User: The target is a LytTR family transcriptional regulator from Cytophagales.

Target sequence: MLKVSQKEVLYIEGGKDYVKIVTPAKVYLMHETMKDMQENLGDKFIRVHRSYIVAADHIKIIKADAVVLSNDNQIPIGSLYKQELLDYFKK

Starting nanobody, numbered sequentially: DVQLVESGGGVVQPGGSLRLSCVASGYTVSSLGLGWYRQAPGKEREKVAHIGLGGNLYYADSAKGRFTISRDESKNTVYLQMNSLRPEDTAAYYCRAFDSEYLVAYWGQGTLVTVSS

Structure prediction before any mutation:
């Protein structure tokens, strides 16, 4: 059984029937919806786009329309998700 | 590793009730995302209900108003109370636990529910 420590996860990218769990070392596939993954991961992860959940601890920069992660990847911010992202860091 | 053991399945008439139980070992239920899935013969496995780590509840449309998921942390057990059962609820029911620390899912062996007159 392959285990992925949540501390290694940079972001999660959604597909129709699966999600991609992206770490610096490897990409894992899991049969989950984005909604269920968001519920399963709890507060250390933030949904920033209909197709992306990012690890809060790996966000370096929040730009107007994207977040920059610790590995310099840029993940788009969906307009419907922008306020929740900003509110996360005010708490 | 987490092990899950379901019980409470059986044969009931339409309109009847059953309560399924799932006892977890090797982990506490409060640290897991917990859910019930079912698979009818010839069909794909589908989610029925789940409790997220934050306590948020989800129910499939087919289960809303009839099924209730809950947990008892003192017994390390998650339940599915099934009321107003219908023949289309006939399936093997599986308990599933999700460990968010390691992003891994564990499954029980399943318990059979048959609803027939």
């Amino acid at each position: 059984m392959l285990k992925v420590s949540q501390k290694e996860v940079l972001y999660i990218e959604g597909g129709k029937d699966y999600v991609k769990i992206v770490t610096p070392a490897k990409v894992y596939l899991m049969h989950e919806t984005m909604k269920d993954m968001q519920e399963n991961l709890g507060d250390k992860f933030i949904r920033v786009h209909r197709s992306y959940i990012v690890a809060a601890d790996h966000i370096k920069i929040i730009k107007a329309d994207a977040v920059v992660l610790s590995n310099d990847n840029q993940i788009p911010i969906g307009s419907l998700y922008k306020q929740e992202l900003l509110d996360y860091f005010k708490k | 590793d987490v092990q899950l053991v379901e019980s409470g399945g059986g044969v009931v008439q339409p309109g009847g009730s059953l309560r399924l139980s799932c006892v977890a070992s090797g982990y506490t239920v409060s640290s897991l995302g917990l859910g019930w899935y079912r698979q009818a013969p010839g069909k794909e496995r589908e989610k029925v209900a789940h409790i997220g780590l934050g306590g948020n509840l989800y129910y499939a449309d087919s289960a809303k108003g009839r099924f209730t998921i809950s947990r008892d942390e003192s017994k390390n057990t998650v339940y599915l109370q099934m009321n107003s059962l219908r023949p289309e609820d006939t399936a093997a029911y599986y308990c599933r636990a999700f460990d968010s620390e390691y992003l891994v899912a564990y499954w029980g062996q399943g318990t059979l529910v048959t609803v027939s007159s």

Advisor: Every structure here, and every gain, loss or tie, is computed rather than measured.

User: What happens with nanobody changes G to S at position 52 and Y to N at position 106?

Advisor: G52 in CDR2 grazes target E39, and Y106 in CDR3 rests against target M1. Predicted affinity falls, and no reliable binding arrangement emerges. Losing the ring beside M1 may contribute. The starting design remains the baseline.

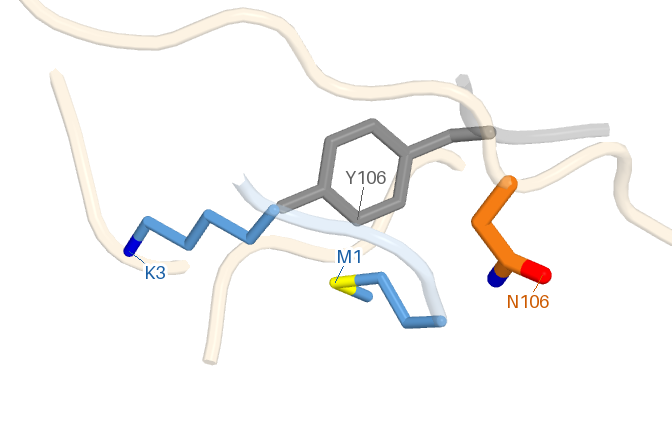
Y to N at position 106 near target M1 and K3, with old side chains gray, new ones orange and target residues blue. Each close-up shows one of several predicted models, with close polar atoms joined by dashes; a bond that most other predictions lack is treated as absent in the text.

User: Next, L to F at position 103 and A to W at position 105?

Advisor: In CDR3, L103 contacts target Q6, I21, L41 and the V4 backbone, while A105 skims M1. Predicted affinity rises, making this the baseline. F103 extends to target V9, I12, M30, M37 and F45, apparently filling a hydrophobic pocket more fully. W105 lies against target M30, E32 and N40 and hydrogen-bonds to E32. Either could supply the gain.

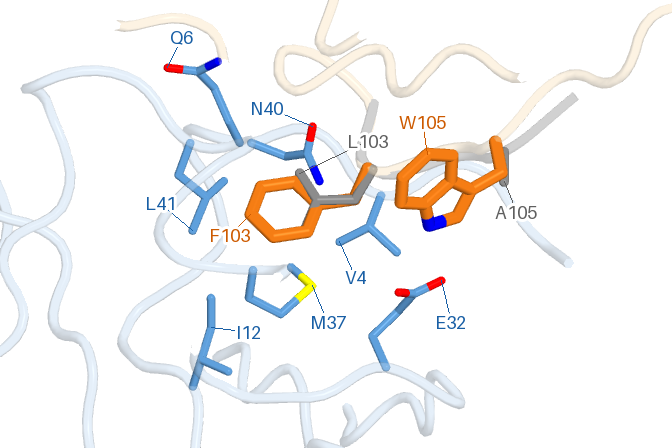
L to F at position 103 and A to W at position 105, with target I12, E32, M37 and L41.

User: What about G to Y at position 52 and F to Y at position 103?

Advisor: G52 only brushes target E39, while F103 occupies the pocket. The variant scores far below the baseline and is dropped. Its placement is uncertain, but burying a hydroxyl among nonpolar side chains could be costly.

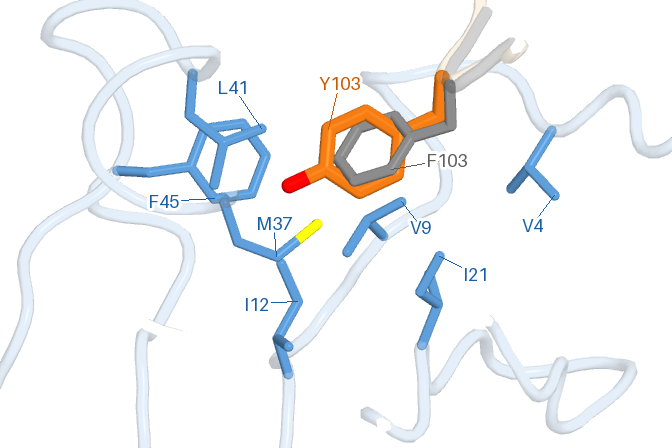
F to Y at position 103, with target V9, I12, I21 and F45.

User: And L to I at position 53, F to Y at position 98 and Y to R at position 102?

Advisor: L53 bonds to target E39 backbone to backbone and touches N40 and L41. F98 meets target M30 and N40, and Y102 lies along target K3 and bonds to the V4 backbone. This is expected to be a much weaker binder, so the baseline holds. No dependable complex is modelled, though R102 might repel K3.

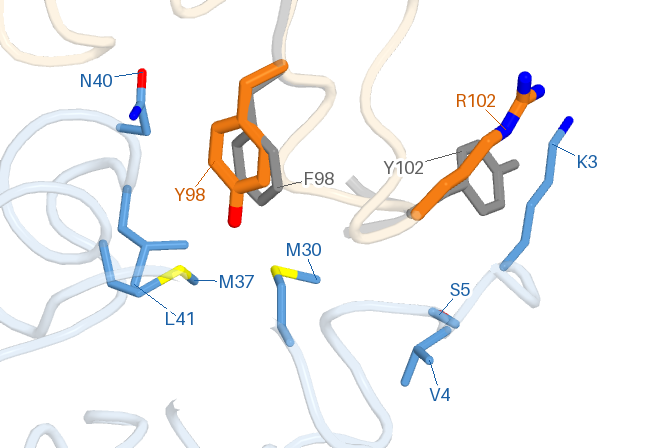
Y to R at position 102 and F to Y at position 98, overlaid on the earlier pose near target K3, M30 and N40.

User: How about L to I at position 34, R to I at position 96 and F to G at position 103?

Advisor: L34 in CDR1 grazes target N40, R96 forms a salt bridge with target E32, and F103 fills the pocket. Predicted affinity is far lower, and the changes are discarded. The binding mode is unresolved, but emptying the pocket and removing a charge pair are both plausible costs.

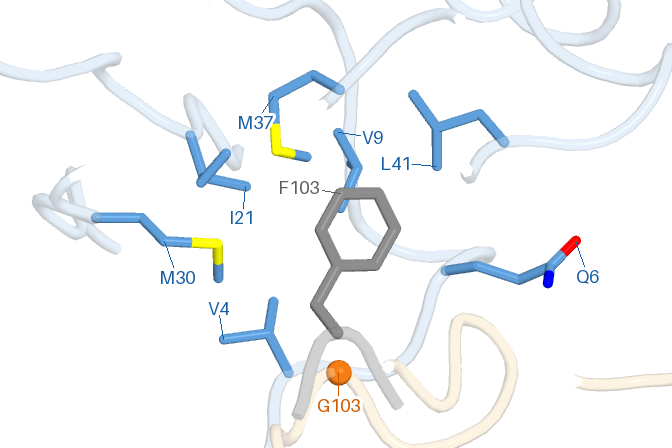
F to G at position 103, overlaid on the earlier pose near target V9, I21, M37 and L41.

User: Suppose we take S to G at position 31, G to Y at position 52 and G to T at position 54?

Advisor: Only G52 reaches the target, faintly, at E39. The variant is predicted to bind better and becomes the baseline. Y52 hydrogen-bonds to target D36 and covers D36, E39 and N40. T54 bonds to E39, including through the backbone, and nanobody N56 joins in. G31 makes no lasting contact. CDR2 seems to grip this helix better, suggesting that Y103 was the liability when Y52 appeared earlier.

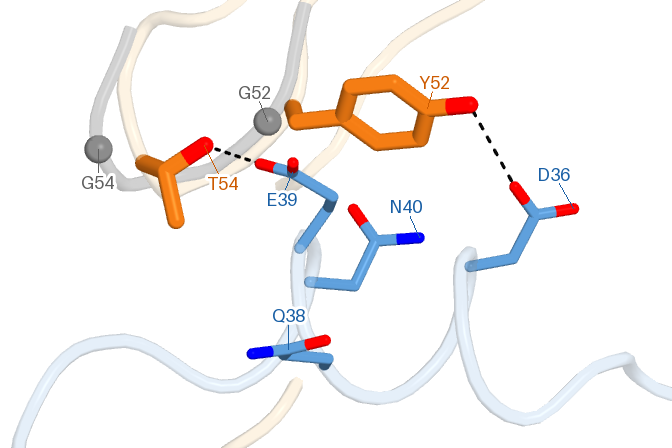
G to Y at position 52 and G to T at position 54, with target D36, E39 and N40.

User: What follows from V to I at position 29, D to L at position 99 and Y to E at position 102?

Advisor: V29 and D99 have no steady partner, while Y102 contacts target K3 and V4. Predicted affinity is higher, and all are carried into the baseline. E102 keeps those contacts and adds a salt bridge to K3. That is the likeliest reason, though I29 and L99, still without stable contacts, could act indirectly.

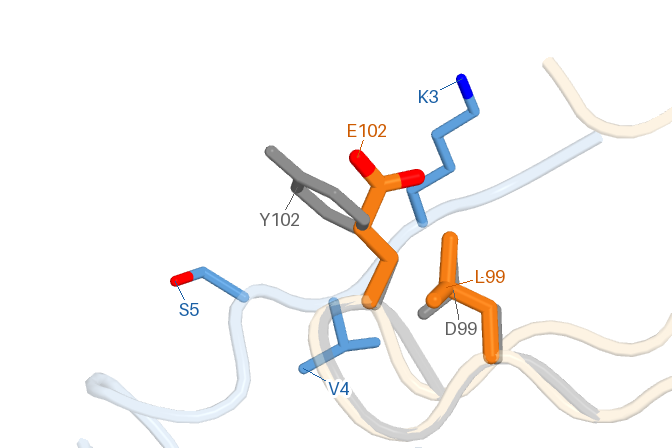
Y to E at position 102 and D to L at position 99, with target K3 and V4.

User: Then E to D at position 102, F to L at position 103 and V to K at position 104?

Advisor: E102 pairs with target K3, F103 sits in the pocket, and V104 touches target M1. The result scores below the baseline and is set aside. D102 retains the salt bridge, but L103 no longer reaches target I12, M30, M37 or F45, and K104 hardly meets M1. Poorer hydrophobic packing probably explains it.

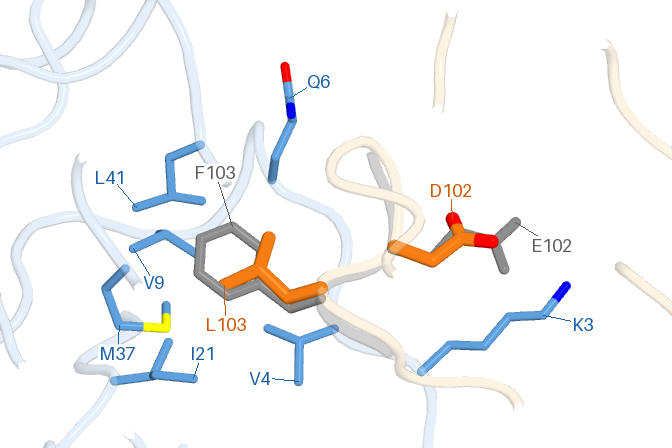
F to L at position 103 and E to D at position 102, with target K3, V9, I21 and M37.

User: What of R to Q at position 96, F to L at position 98 and S to K at position 100?

Advisor: R96 pairs with target E32, F98 contacts target M30, N40 and L41, and S100 touches target L41 and has a backbone hydrogen bond to Q6. Predicted affinity falls sharply, leaving the baseline in place. Glutamine cannot keep the salt bridge, but with no trustworthy structure the cause stays open.

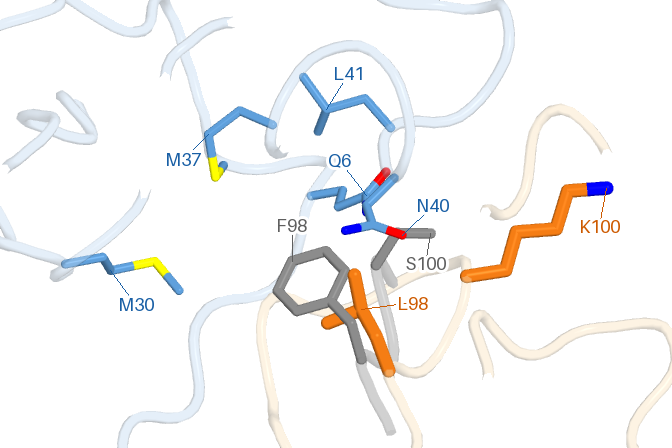
F to L at position 98 and S to K at position 100, with target Q6, M30 and L41.

User: Consider N to Q at position 56, S to T at position 100 and E to Y at position 101.

Advisor: N56 hydrogen-bonds to target E39, while S100 and E101 bond to target Q6 through the backbone. The variant is predicted to bind much worse and is not kept. Q56 loses its hydrogen bond, T100 switches to the target N40 backbone, and Y101 keeps its backbone link. Nanobody L53 also leaves target L41, so small shifts may add up.

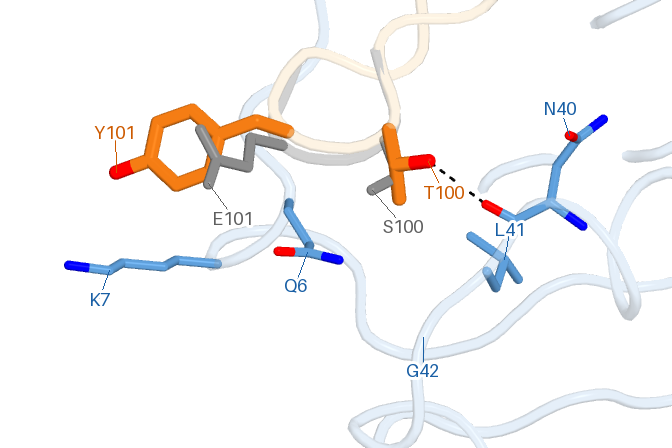
S to T at position 100 and E to Y at position 101, with target Q6, N40 and L41.

User: And Y to H at position 52, F to L at position 98 and S to K at position 100?

Advisor: Y52 bonds to target D36, while F98 and S100 flank target L41. This scores far below the baseline, which stays. Again no convincing complex forms with L98 and K100 present, casting suspicion on that pair without clearing H52.

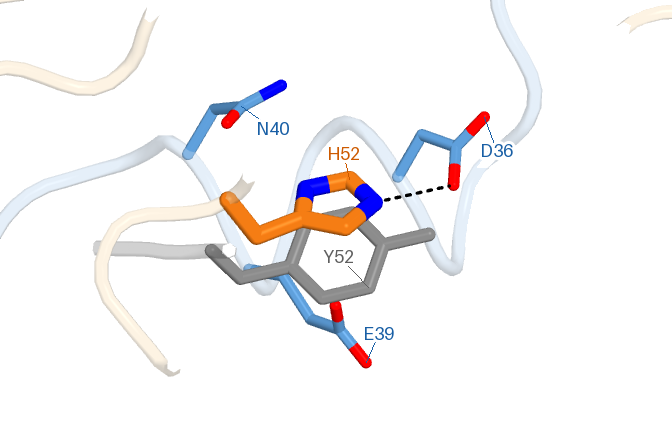
Y to H at position 52, with target D36, E39 and N40.

User: What about G to A at position 33, Y to R at position 52 and E to T at position 101?

Advisor: G33 skims target N40, Y52 covers target D36, E39 and N40, and E101 bonds to the target Q6 backbone. A much weaker binder is expected, so none is adopted. A33 contacts N40 and T101 keeps the backbone bond. R52 forms salt bridges with D36 and E39 but approaches the positive target K35. That repulsion and the missing ring may outweigh the new pairs.

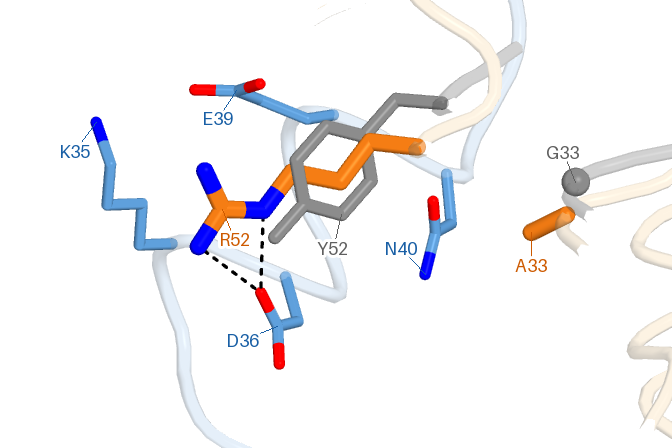
Y to R at position 52 and G to A at position 33, with target K35, D36, E39 and N40.

User: How do L to I at position 53, E to A at position 102 and Y to F at position 106 fare?

Advisor: L53 contacts target E39, N40 and L41, E102 pairs with target K3, and Y106 touches target M1. Predicted affinity is far lower, and the baseline stands. I53 and F106 preserve their contacts, whereas A102 loses K3 entirely, making the missing salt bridge the leading suspect.

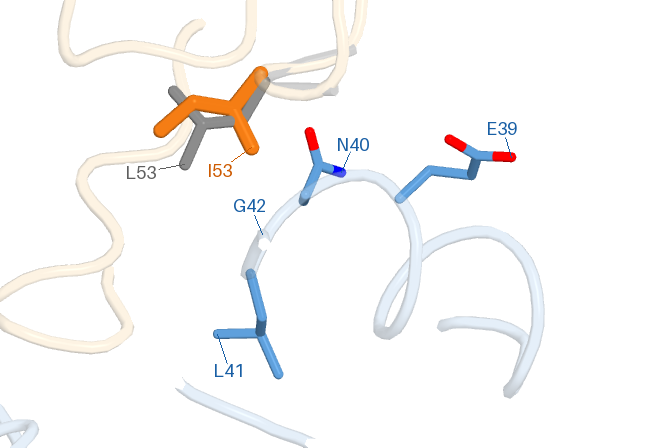
L to I at position 53, with target E39, N40 and L41.

User: Next, Y to D at position 52, L to M at position 53 and E to Q at position 101?

Advisor: Y52 and L53 hold the target helix around E39, and E101 bonds to target Q6. The design is predicted to bind far worse and is dropped. Q101 keeps its bond, but D52 and M53 scarcely reach the target, and nanobody T54 loses E39. Aspartate probably suits this acidic surface poorly.

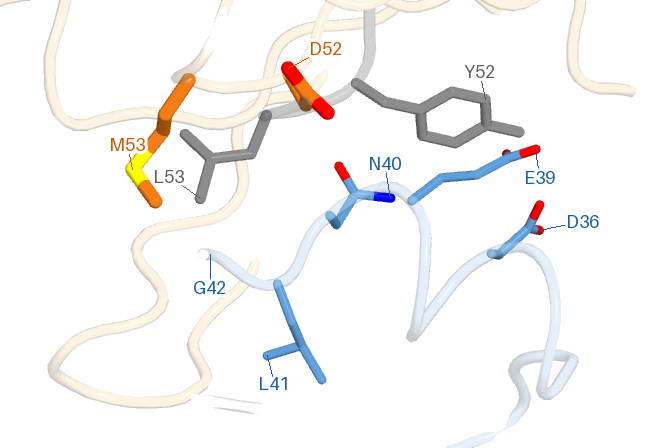
Y to D at position 52 and L to M at position 53, with target D36, E39 and L41.

User: What happens with F to L at position 103 and W to A at position 105?

Advisor: F103 fills the pocket and W105 hydrogen-bonds to target E32. Predicted affinity falls, so both aromatics stay. L103 reaches less of the pocket, and A105 loses E32. This reversal supports the pair's value without separating their contributions.

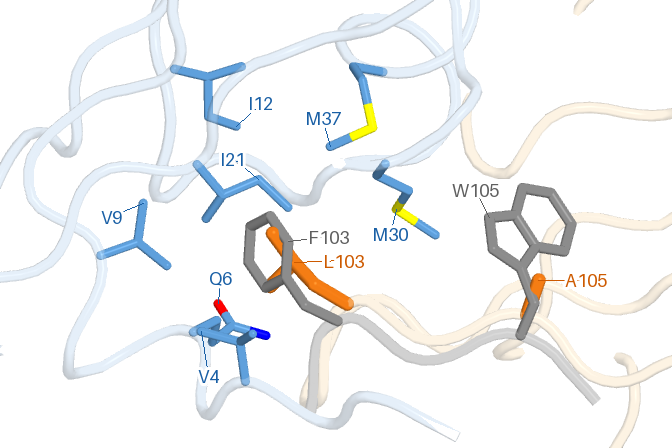
F to L at position 103 and W to A at position 105, with target I12, I21, M30 and M37.

User: And N to D at position 56, F to Y at position 103 and Y to V at position 106?

Advisor: N56 bonds to target E39, F103 is in the pocket, and Y106 meets target M1. This scores far below the baseline and is discarded. No reliable placement emerges, as before with Y103, though D56 could also repel E39.

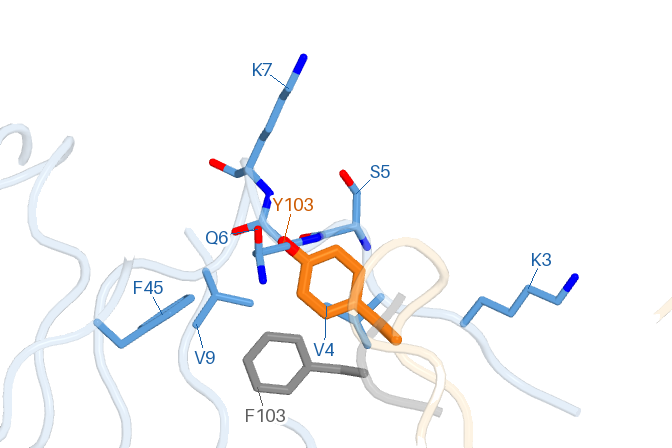
F to Y at position 103, overlaid on the earlier pose near target V4, Q6, V9 and F45.

User: What about E to D at position 102 and Y to A at position 106?

Advisor: E102 pairs with target K3, and Y106 lies against target M1. Predicted affinity drops steeply, leaving the baseline unchanged. A106 loses M1, and D102 touches K3 without a salt bridge. Since aspartate managed that bridge earlier, its shorter reach may be only part of the explanation.

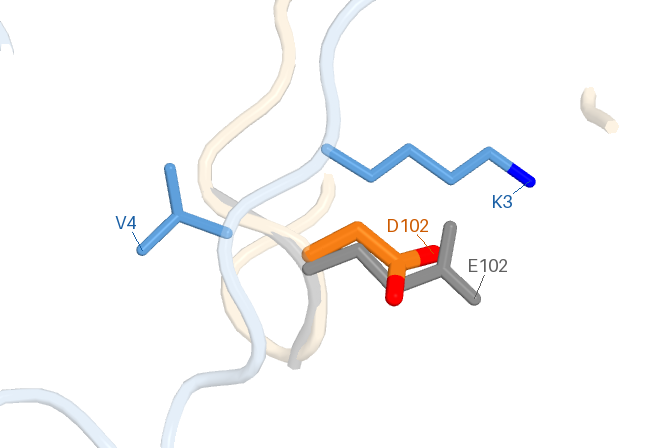
E to D at position 102, with target K3 and V4.

User: Which design is best overall, and what does this target want?

Advisor: The baseline from round 7, combining the changes of rounds 2, 6 and 7, has a confidently modelled interface and is predicted to bind far better than the start.

Final sequence: DVQLVESGGGVVQPGGSLRLSCVASGYTISGLGLGWYRQAPGKEREKVAHIYLTGNLYYADSAKGRFTISRDESKNTVYLQMNSLRPEDTAAYYCRAFLSEEFVWYWGQGTLVTVSS

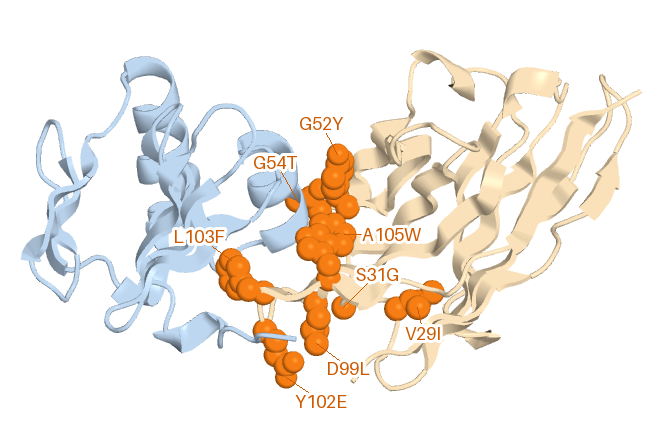
The final complex, with the target pale blue, the nanobody pale orange and side chains differing from the start as orange spheres.

The predictions favor F103 in the target's hydrophobic pocket, with nanobody positions 101 to 103 bonded to the backbone of target Q6 and V4. Around it, they favor acidic E102 facing target K3, R96 and W105 at target E32, F98 against target M30 and L41, small S100, and V104 and Y106 covering target M1.

In CDR2, they favor aromatic Y52, hydrophobic L53, and neutral hydrogen-bonding T54 and N56 along target D36 to L41. Framework D1 and K47 add salt bridges to target K3 and D36.

They disfavor smaller or hydroxyl-bearing residues at 103, charge at 52, losing the acid at 102 and removing the ring at 106. Because the changes come in groups, each single-position preference remains an inference.